Client: The target is the archaeal DNA/RNA-binding protein Alba: MPNNPDNAILIGSKPLMSYVLAVVTQLGNGKKEILIKARGNAISKAVDVAELLKNKFAPGTTIADIKTATEQMKSHDGRDVGVSTIAILIKKPA

The starting nanobody is: QVQLQESGGGLVQAGGSLRLSCAASGSILSKNINGWYRQAPGKQREFVAISPEEETYLAGSVKGRFTISRDNAKNTVYLQMNSLEPEDTAVYYCNVFRKMKLYWGQGTQVTVSA

Structure prediction before any mutation:
């Protein structure tokens, strides 16, 4: 799975459509693949973004790979917590 | 290749309405994503309304007040803006995403006075 940060969109608290349109813009500017990344409760939104792109906003793209992991992060109070993550690879057709 | 031209902007009092038009070259509006974006002074461009083929999506700040529509015979996309507020003051741009390419119009100024 590509891990180039300049091809990644990090899913956070913005509205779902903001992320969908960010990916559309990257594709429209010539990017051939985009990595959609999320942690914790943002994972559902990341899947929504990928599905909306494939089915509606960028038909012809594919979900080429999905990876999950656990990352160790610091909570606000400094404790180590394990957080589930996802990375979804979106590609234009060859 | 693809050319977009916005029109219909201007000065309007708060509470008023405007209809923006985006005329496109050729028959490209069907089977594309058509959108309206705006940029207020000192702010980043933000989406206002977007329409993939069969559906419409509106930014939360304009939901219930703005409507995106299209007339494929005239190759034109519209943004109906009702109940305008001073915070809606911005340059409004239309765009088209077609075959993985993004095309922008040059923008039209909307100014909403108190």
């Amino acid at each position: 799975m590509p891990n180039n940060p300049d091809n990644a969109i990090l899913i956070g608290s913005k509205p779902l459509m903001s992320y969908v349109l960010a990916v559309v813009t990257q594709l429209g500017n010539g990017k051939k693949e985009i990595l959609i990344k999320a942690r914790g409760n943002a994972i559902s939104k990341a899947v929504d973004v990928a599905e909306l792109l494939k089915n509606k906003f960028a038909p012809g793209t594919t979900i080429a790979d999905i990876k999950t992991a656990t990352e160790q992060m610091k909570s606000h109070d400094g404790r180590d917590v394990g957080v589930s993550t996802i990375a979804i690879l979106i590609k234009k057709p060859a | 290749q693809v050319q977009l031209q916005e029109s219909g902007g201007g000065l309007v009092q708060a509470g008023g309405s405007l209809r923006l038009s985006c005329a496109a070259s050729g028959s490209i509006l069907s089977k594309n994503i058509n959108g309206w974006y705006r940029q207020a002074p000192g702010k980043q461009r933000e989406f206002v309304a977007i329409s993939p083929e069969e559906e419409t999506y509106l930014a939360g700040s304009v939901k219930g007040r703005f409507t995106i529509s299209r007339d494929n015979a005239k190759n034109t996309v519209y943004l109906q803006m009702n109940s305008l507020e001073p915070e809606d003051t911005a340059v409004y741009y239309c765009n088209v995403f077609r075959k993985m390419k993004l095309y922008w119009g040059q923008g039209t100024q909307v100014t909403v006075s108190a």

Consultant: All structures and binding effects here are computed estimates, untested by experiment.

Client: Numbering each chain sequentially, should Y57H with L102Y be considered a gain-of-binding variant?

Consultant: No, it is predicted to lose binding heavily. In the starting design, our template, CDR2's Tyr57 lies against the target's Met17, Lys56 and Phe57 and hydrogen-bonds to Lys56. CDR3's Leu102 rests on the target's helical Thr25 and Gly28. The variant has no reliable pose, so its contacts are unknown.

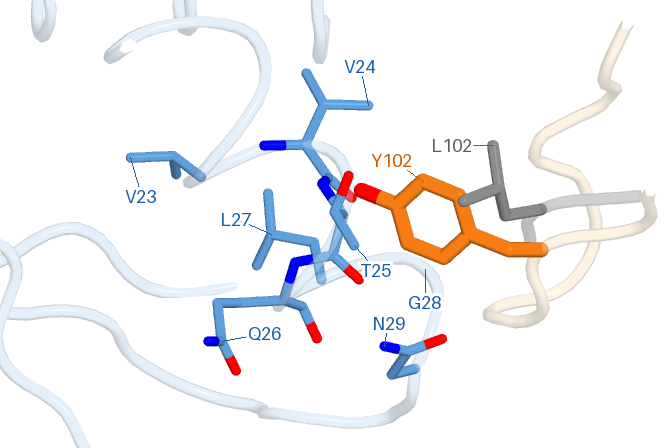
L102Y near target Thr25 and Gly28, overlaid on the template's pose, with the old side chain gray, the new one orange and target residues blue. In every panel, a dashed line is a polar contact in that particular model; the text follows the consensus of the predictions, so the two can differ.

Client: Is E55K with M100I an improvement or a regression?

Consultant: A large predicted regression. CDR2's Glu55 forms a salt bridge with target Lys56, while CDR3's Met100 touches the target's loop residues Ala58 and Thr61. Putting lysine opposite lysine could turn attraction into repulsion, but the placement is uncertain and either change could be responsible.

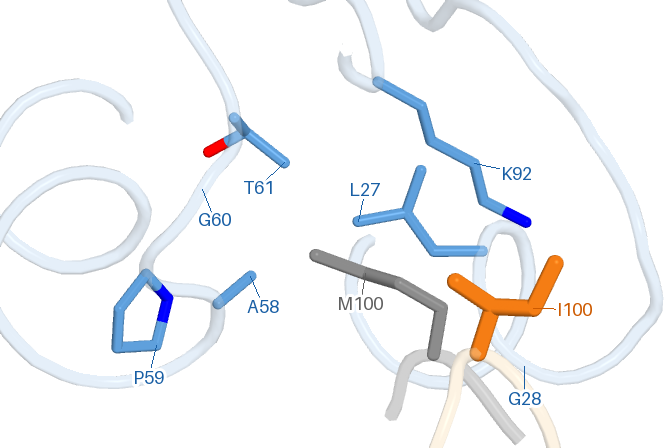
M100I near target Ala58 and Thr61, overlaid on the template's pose.

Client: Does Y57V gain or lose affinity?

Consultant: It loses predicted affinity. No dependable pose emerges, but valine is probably too short to cover target Met17, Lys56 and Phe57 as the tyrosine ring does.

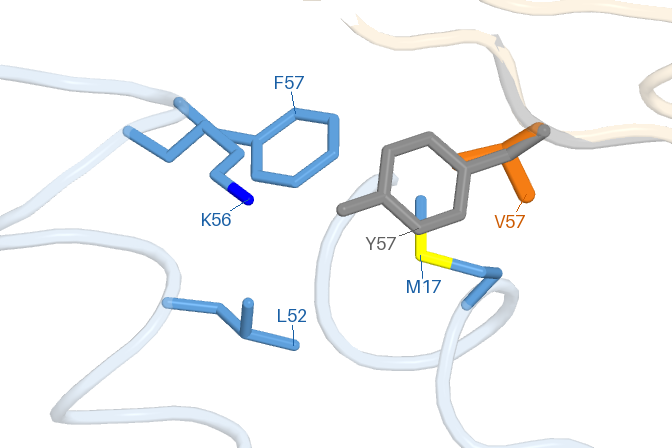
Y57V near target Met17, Lys56 and Phe57, overlaid on the template's pose.

Client: Would Y57D with K101V be considered affinity-maturing?

Consultant: No, modeled affinity erodes sharply, and the pose is unresolved. CDR3's Lys101 only grazes target Gly28, so I suspect the exchange of Tyr57's ring for a small charged group beside greasy residues, though the pair cannot prove it.

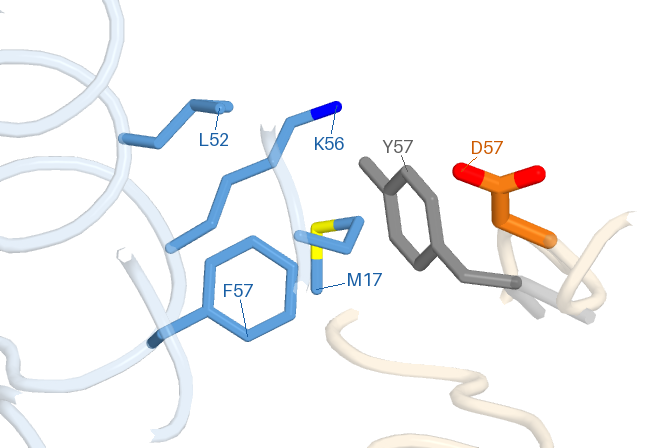
Y57D with target Met17, Lys56 and Phe57.

Client: Does F97V reduce how well the binder holds on?

Consultant: Yes, the predicted hold is much reduced. Phe97 in CDR3 sits against the target's Val24, Gly28 and Ala58. Those small residues presumably leave room that a broad ring fills and valine cannot, although the variant's position is unclear.

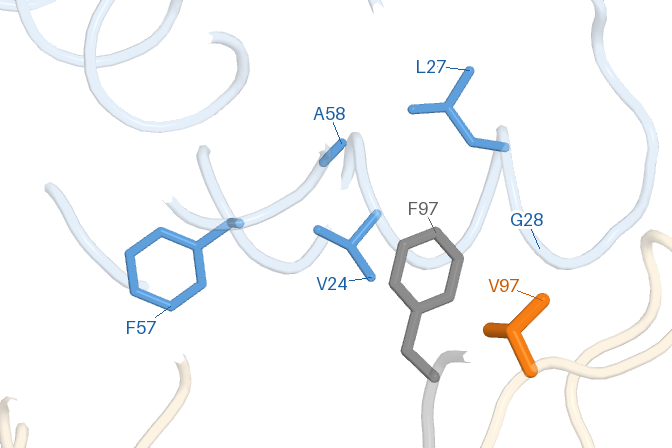
F97V near target Val24, Gly28 and Ala58, overlaid on the template's pose.

Client: Is Y57H with L102S a gain-of-binding variant?

Consultant: No, the model shows a large loss and no trustworthy pose. Both side chains become smaller and more polar, which may weaken packing around target Met17 and Thr25. Histidine has now fared badly with two different partners, but never alone.

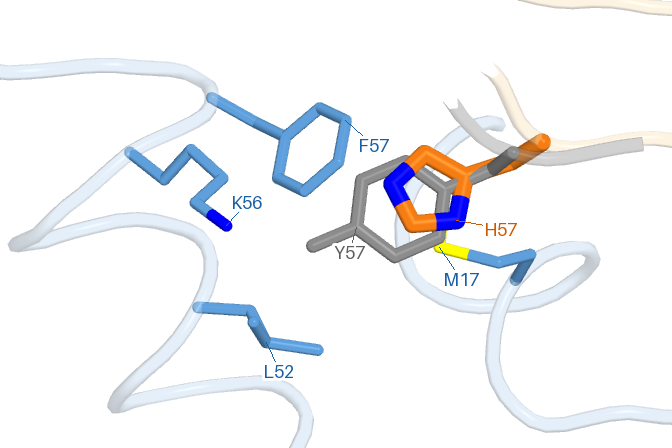
Y57H with target Met17, Lys56 and Phe57.

Client: Does P52Y with L102F improve on the template or regress?

Consultant: It regresses in the prediction. CDR2's Pro52 nestles against target Lys56 and Phe57, and Leu102 against the helix at Gly28. Rings might crowd either spot, but without a credible pose I cannot say which.

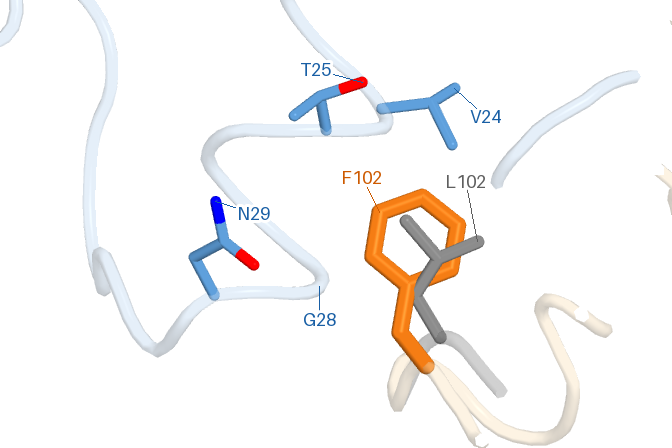
L102F with target Val24, Thr25, Gly28 and Asn29.

Client: Explain whether F97M with L102A gains or loses affinity.

Consultant: It is expected to lose a great deal, and its docking is uncertain. Flexible methionine replaces a flat ring and alanine shortens the leucine, plausibly thinning the binder's cover on both sides of target Gly28.

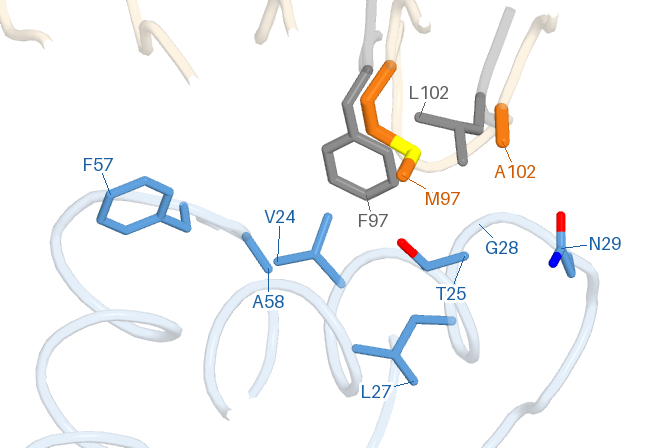
F97M and L102A with target Val24, Thr25, Gly28 and Ala58.

Client: Would Y57W with F97I mature affinity?

Consultant: No, computed affinity erodes, with no settled pose. Tryptophan keeps an aromatic surface at binder position 57, whereas isoleucine removes the ring facing target Val24 and Ala58. Given F97V, I suspect the isoleucine, but this step cannot separate them.

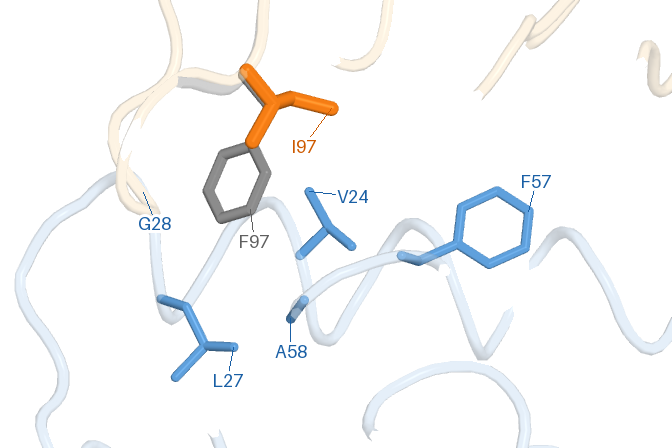
F97I near target Val24, Gly28 and Ala58, overlaid on the template's pose.

Client: Does Y57K weaken the hold?

Consultant: Yes, greatly, according to the prediction. The new contacts are unknown, but lysine gives up the ring's packing and probably brings a positive charge close to target Lys56.

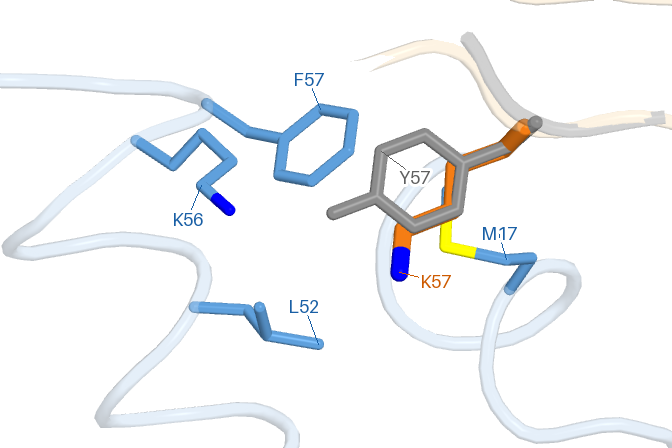
Y57K near target Met17, Lys56 and Phe57, overlaid on the template's pose.

Client: Should I33L with M100Y count as gaining binding?

Consultant: Yes, it gains predicted binding and becomes the template. In CDR1, Ile33 touches only target Phe57, while Leu33 also reaches Val24. Tyr100 keeps methionine's contacts with target Ala58 and Thr61, adds Leu27, Lys92 and Pro93, and hydrogen-bonds to the backbone of Ala58, Pro59 and Thr61. The binder's Ile50 also picks up target Met17. The ring seems to fill the space between the target's loops, though both changes may contribute.

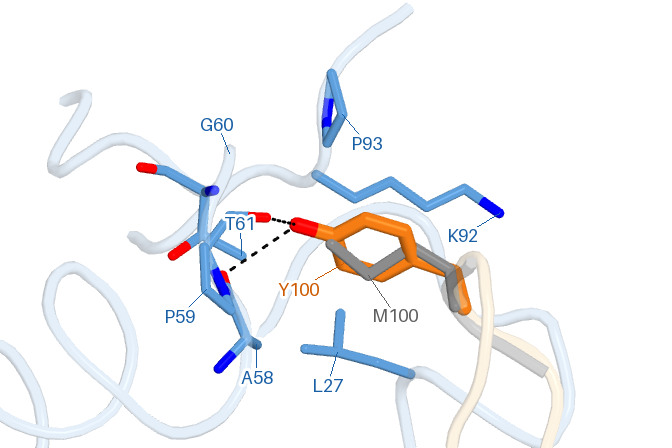
M100Y with target Leu27, Ala58, Pro59, Thr61, Lys92 and Pro93.

Client: Is P52K an improvement or a regression against this template?

Consultant: A predicted improvement, so it is carried forward. Pro52 here only leans on target Phe57. Lys52 keeps that contact and adds a hydrogen bond to the backbone of target Lys56, which proline cannot donate. That bond may outweigh the packing lost elsewhere: the binder's Ile50 leaves target Met17 and Phe57, and its Glu55 no longer presses on Lys56.

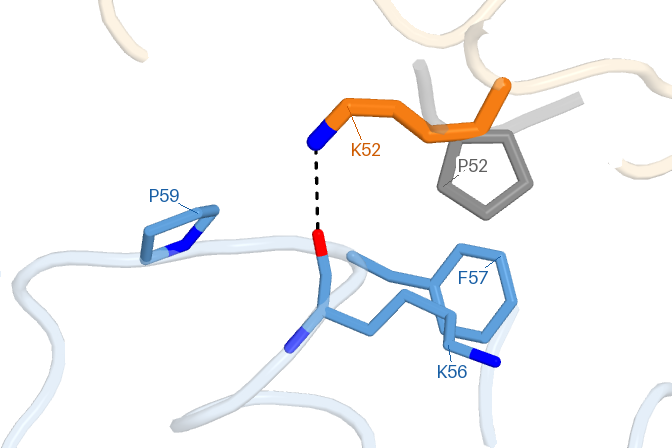
P52K with target Lys56, Phe57 and Pro59.

Client: Does Y100A gain affinity or lose it?

Consultant: It loses much of its predicted affinity. Ala100 touches only target Lys92, with a hydrogen bond through its own backbone. Tyrosine's other packing and its three bonds to the loop disappear, suggesting that this site needs a large side chain.

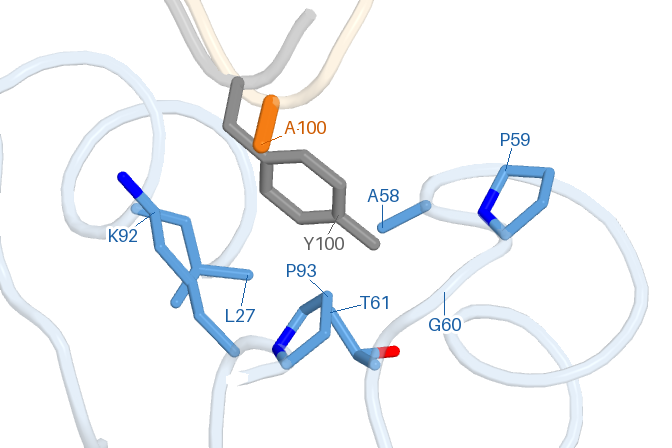
Y100A with target Leu27, Ala58, Thr61, Lys92 and Pro93.

Client: Is F97V with Y100L an affinity-maturing pair?

Consultant: No, expected affinity falls steeply, and the pose is undetermined. Both CDR3 rings go, including Phe97, which in this template also touches target Leu27. F97V alone was very costly earlier, so leucine's share is unclear.

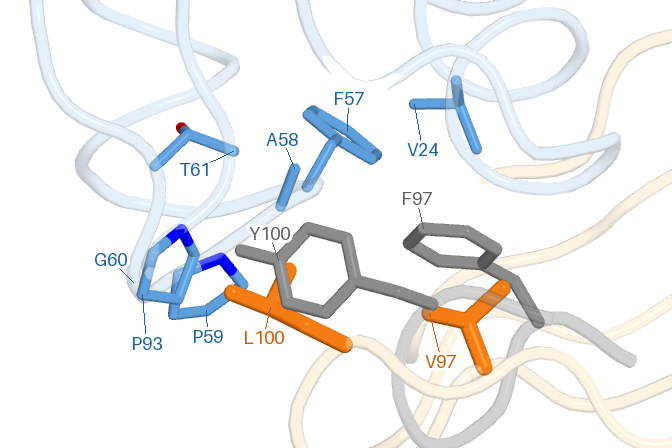
Y100L and F97V with target Val24, Ala58, Thr61 and Pro93.

Client: Does I50V with L102D loosen the hold?

Consultant: Yes, the modeled hold is reduced. CDR2's Val50 still meets target Leu21, as isoleucine does. Asp102 retains leucine's contact and backbone-to-backbone hydrogen bond with target Gly28, but loses Thr25. That lost packing, or a charge against the helix, may explain it, though valine could contribute.

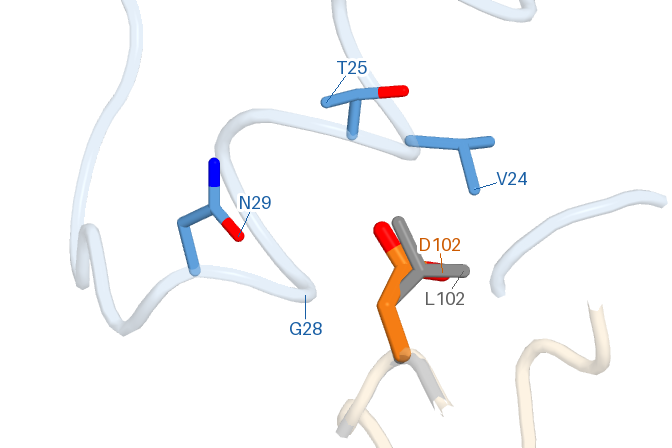
L102D with target Val24, Thr25, Gly28 and Asn29.

Client: Would you call Y57F with F97D a gain-of-binding variant?

Consultant: No, a large loss is predicted, with no convincing pose. Phe57 on the binder lacks the hydroxyl for bonding to target Lys56. Asp97 would put a charge against target Val24, Leu27 and Ala58, which I consider the likelier problem.

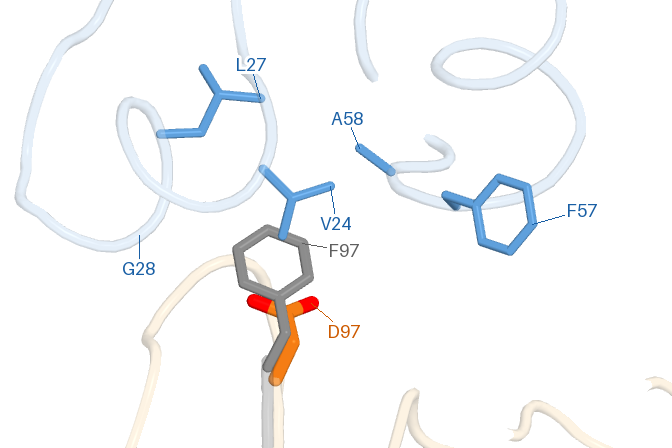
F97D near target Val24, Leu27, Gly28 and Ala58, overlaid on the template's pose.

Client: Is Y57W with Y100F an improvement or a regression?

Consultant: A predicted improvement, and both changes stay. Trp57 gives up tyrosine's hydrogen bond to target Lys56 but packs against that residue, along with Met17 and Phe57. Phe100 loses the three bonds to the loop backbone, keeps all the packing and adds target Gly60. Neither change is isolated, but together they suggest that aromatic coverage matters more than those hydroxyls.

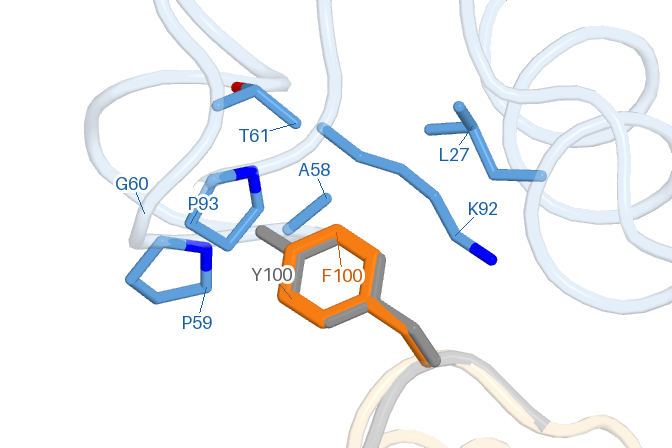
Y100F with target Leu27, Ala58, Gly60, Thr61, Lys92 and Pro93.

Client: Which design is best overall?

Consultant: This last one, combining I33L, P52K, Y57W and M100F. Its predicted binding is far better than the start's, and its interface is modeled with confidence: QVQLQESGGGLVQAGGSLRLSCAASGSILSKNLNGWYRQAPGKQREFVAISKEEETWLAGSVKGRFTISRDNAKNTVYLQMNSLEPEDTAVYYCNVFRKFKLYWGQGTQVTVSA

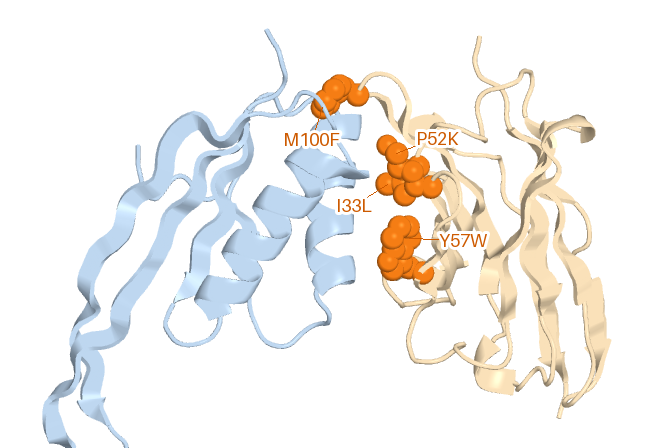
The final complex, with the target pale blue, the binder pale orange and side chains that differ from the start as orange spheres.

Client: What does this target want from a binder?

Consultant: The predictions favor three aromatic anchors: Trp57 over target Met17, Lys56 and Phe57; Phe97 against target Val24, Leu27, Gly28 and Ala58; and phenylalanine or tyrosine at 100, between the target loops bearing Thr61 and Pro93.

Around these they favor nonpolar support, with Leu33 on target Val24 and Phe57, Ile50 and framework Phe47 on target Leu21, and Leu102 on target Thr25 and Gly28. Polar partners suit target Lys56, where Lys52 bonds to the backbone and Glu55 pairs with the charge.

They argue against small or charged side chains at binder position 57, shrinking 100, or replacing Phe97. Altering Glu55 or Leu102 also looks risky, although those changes only ever appear alongside others.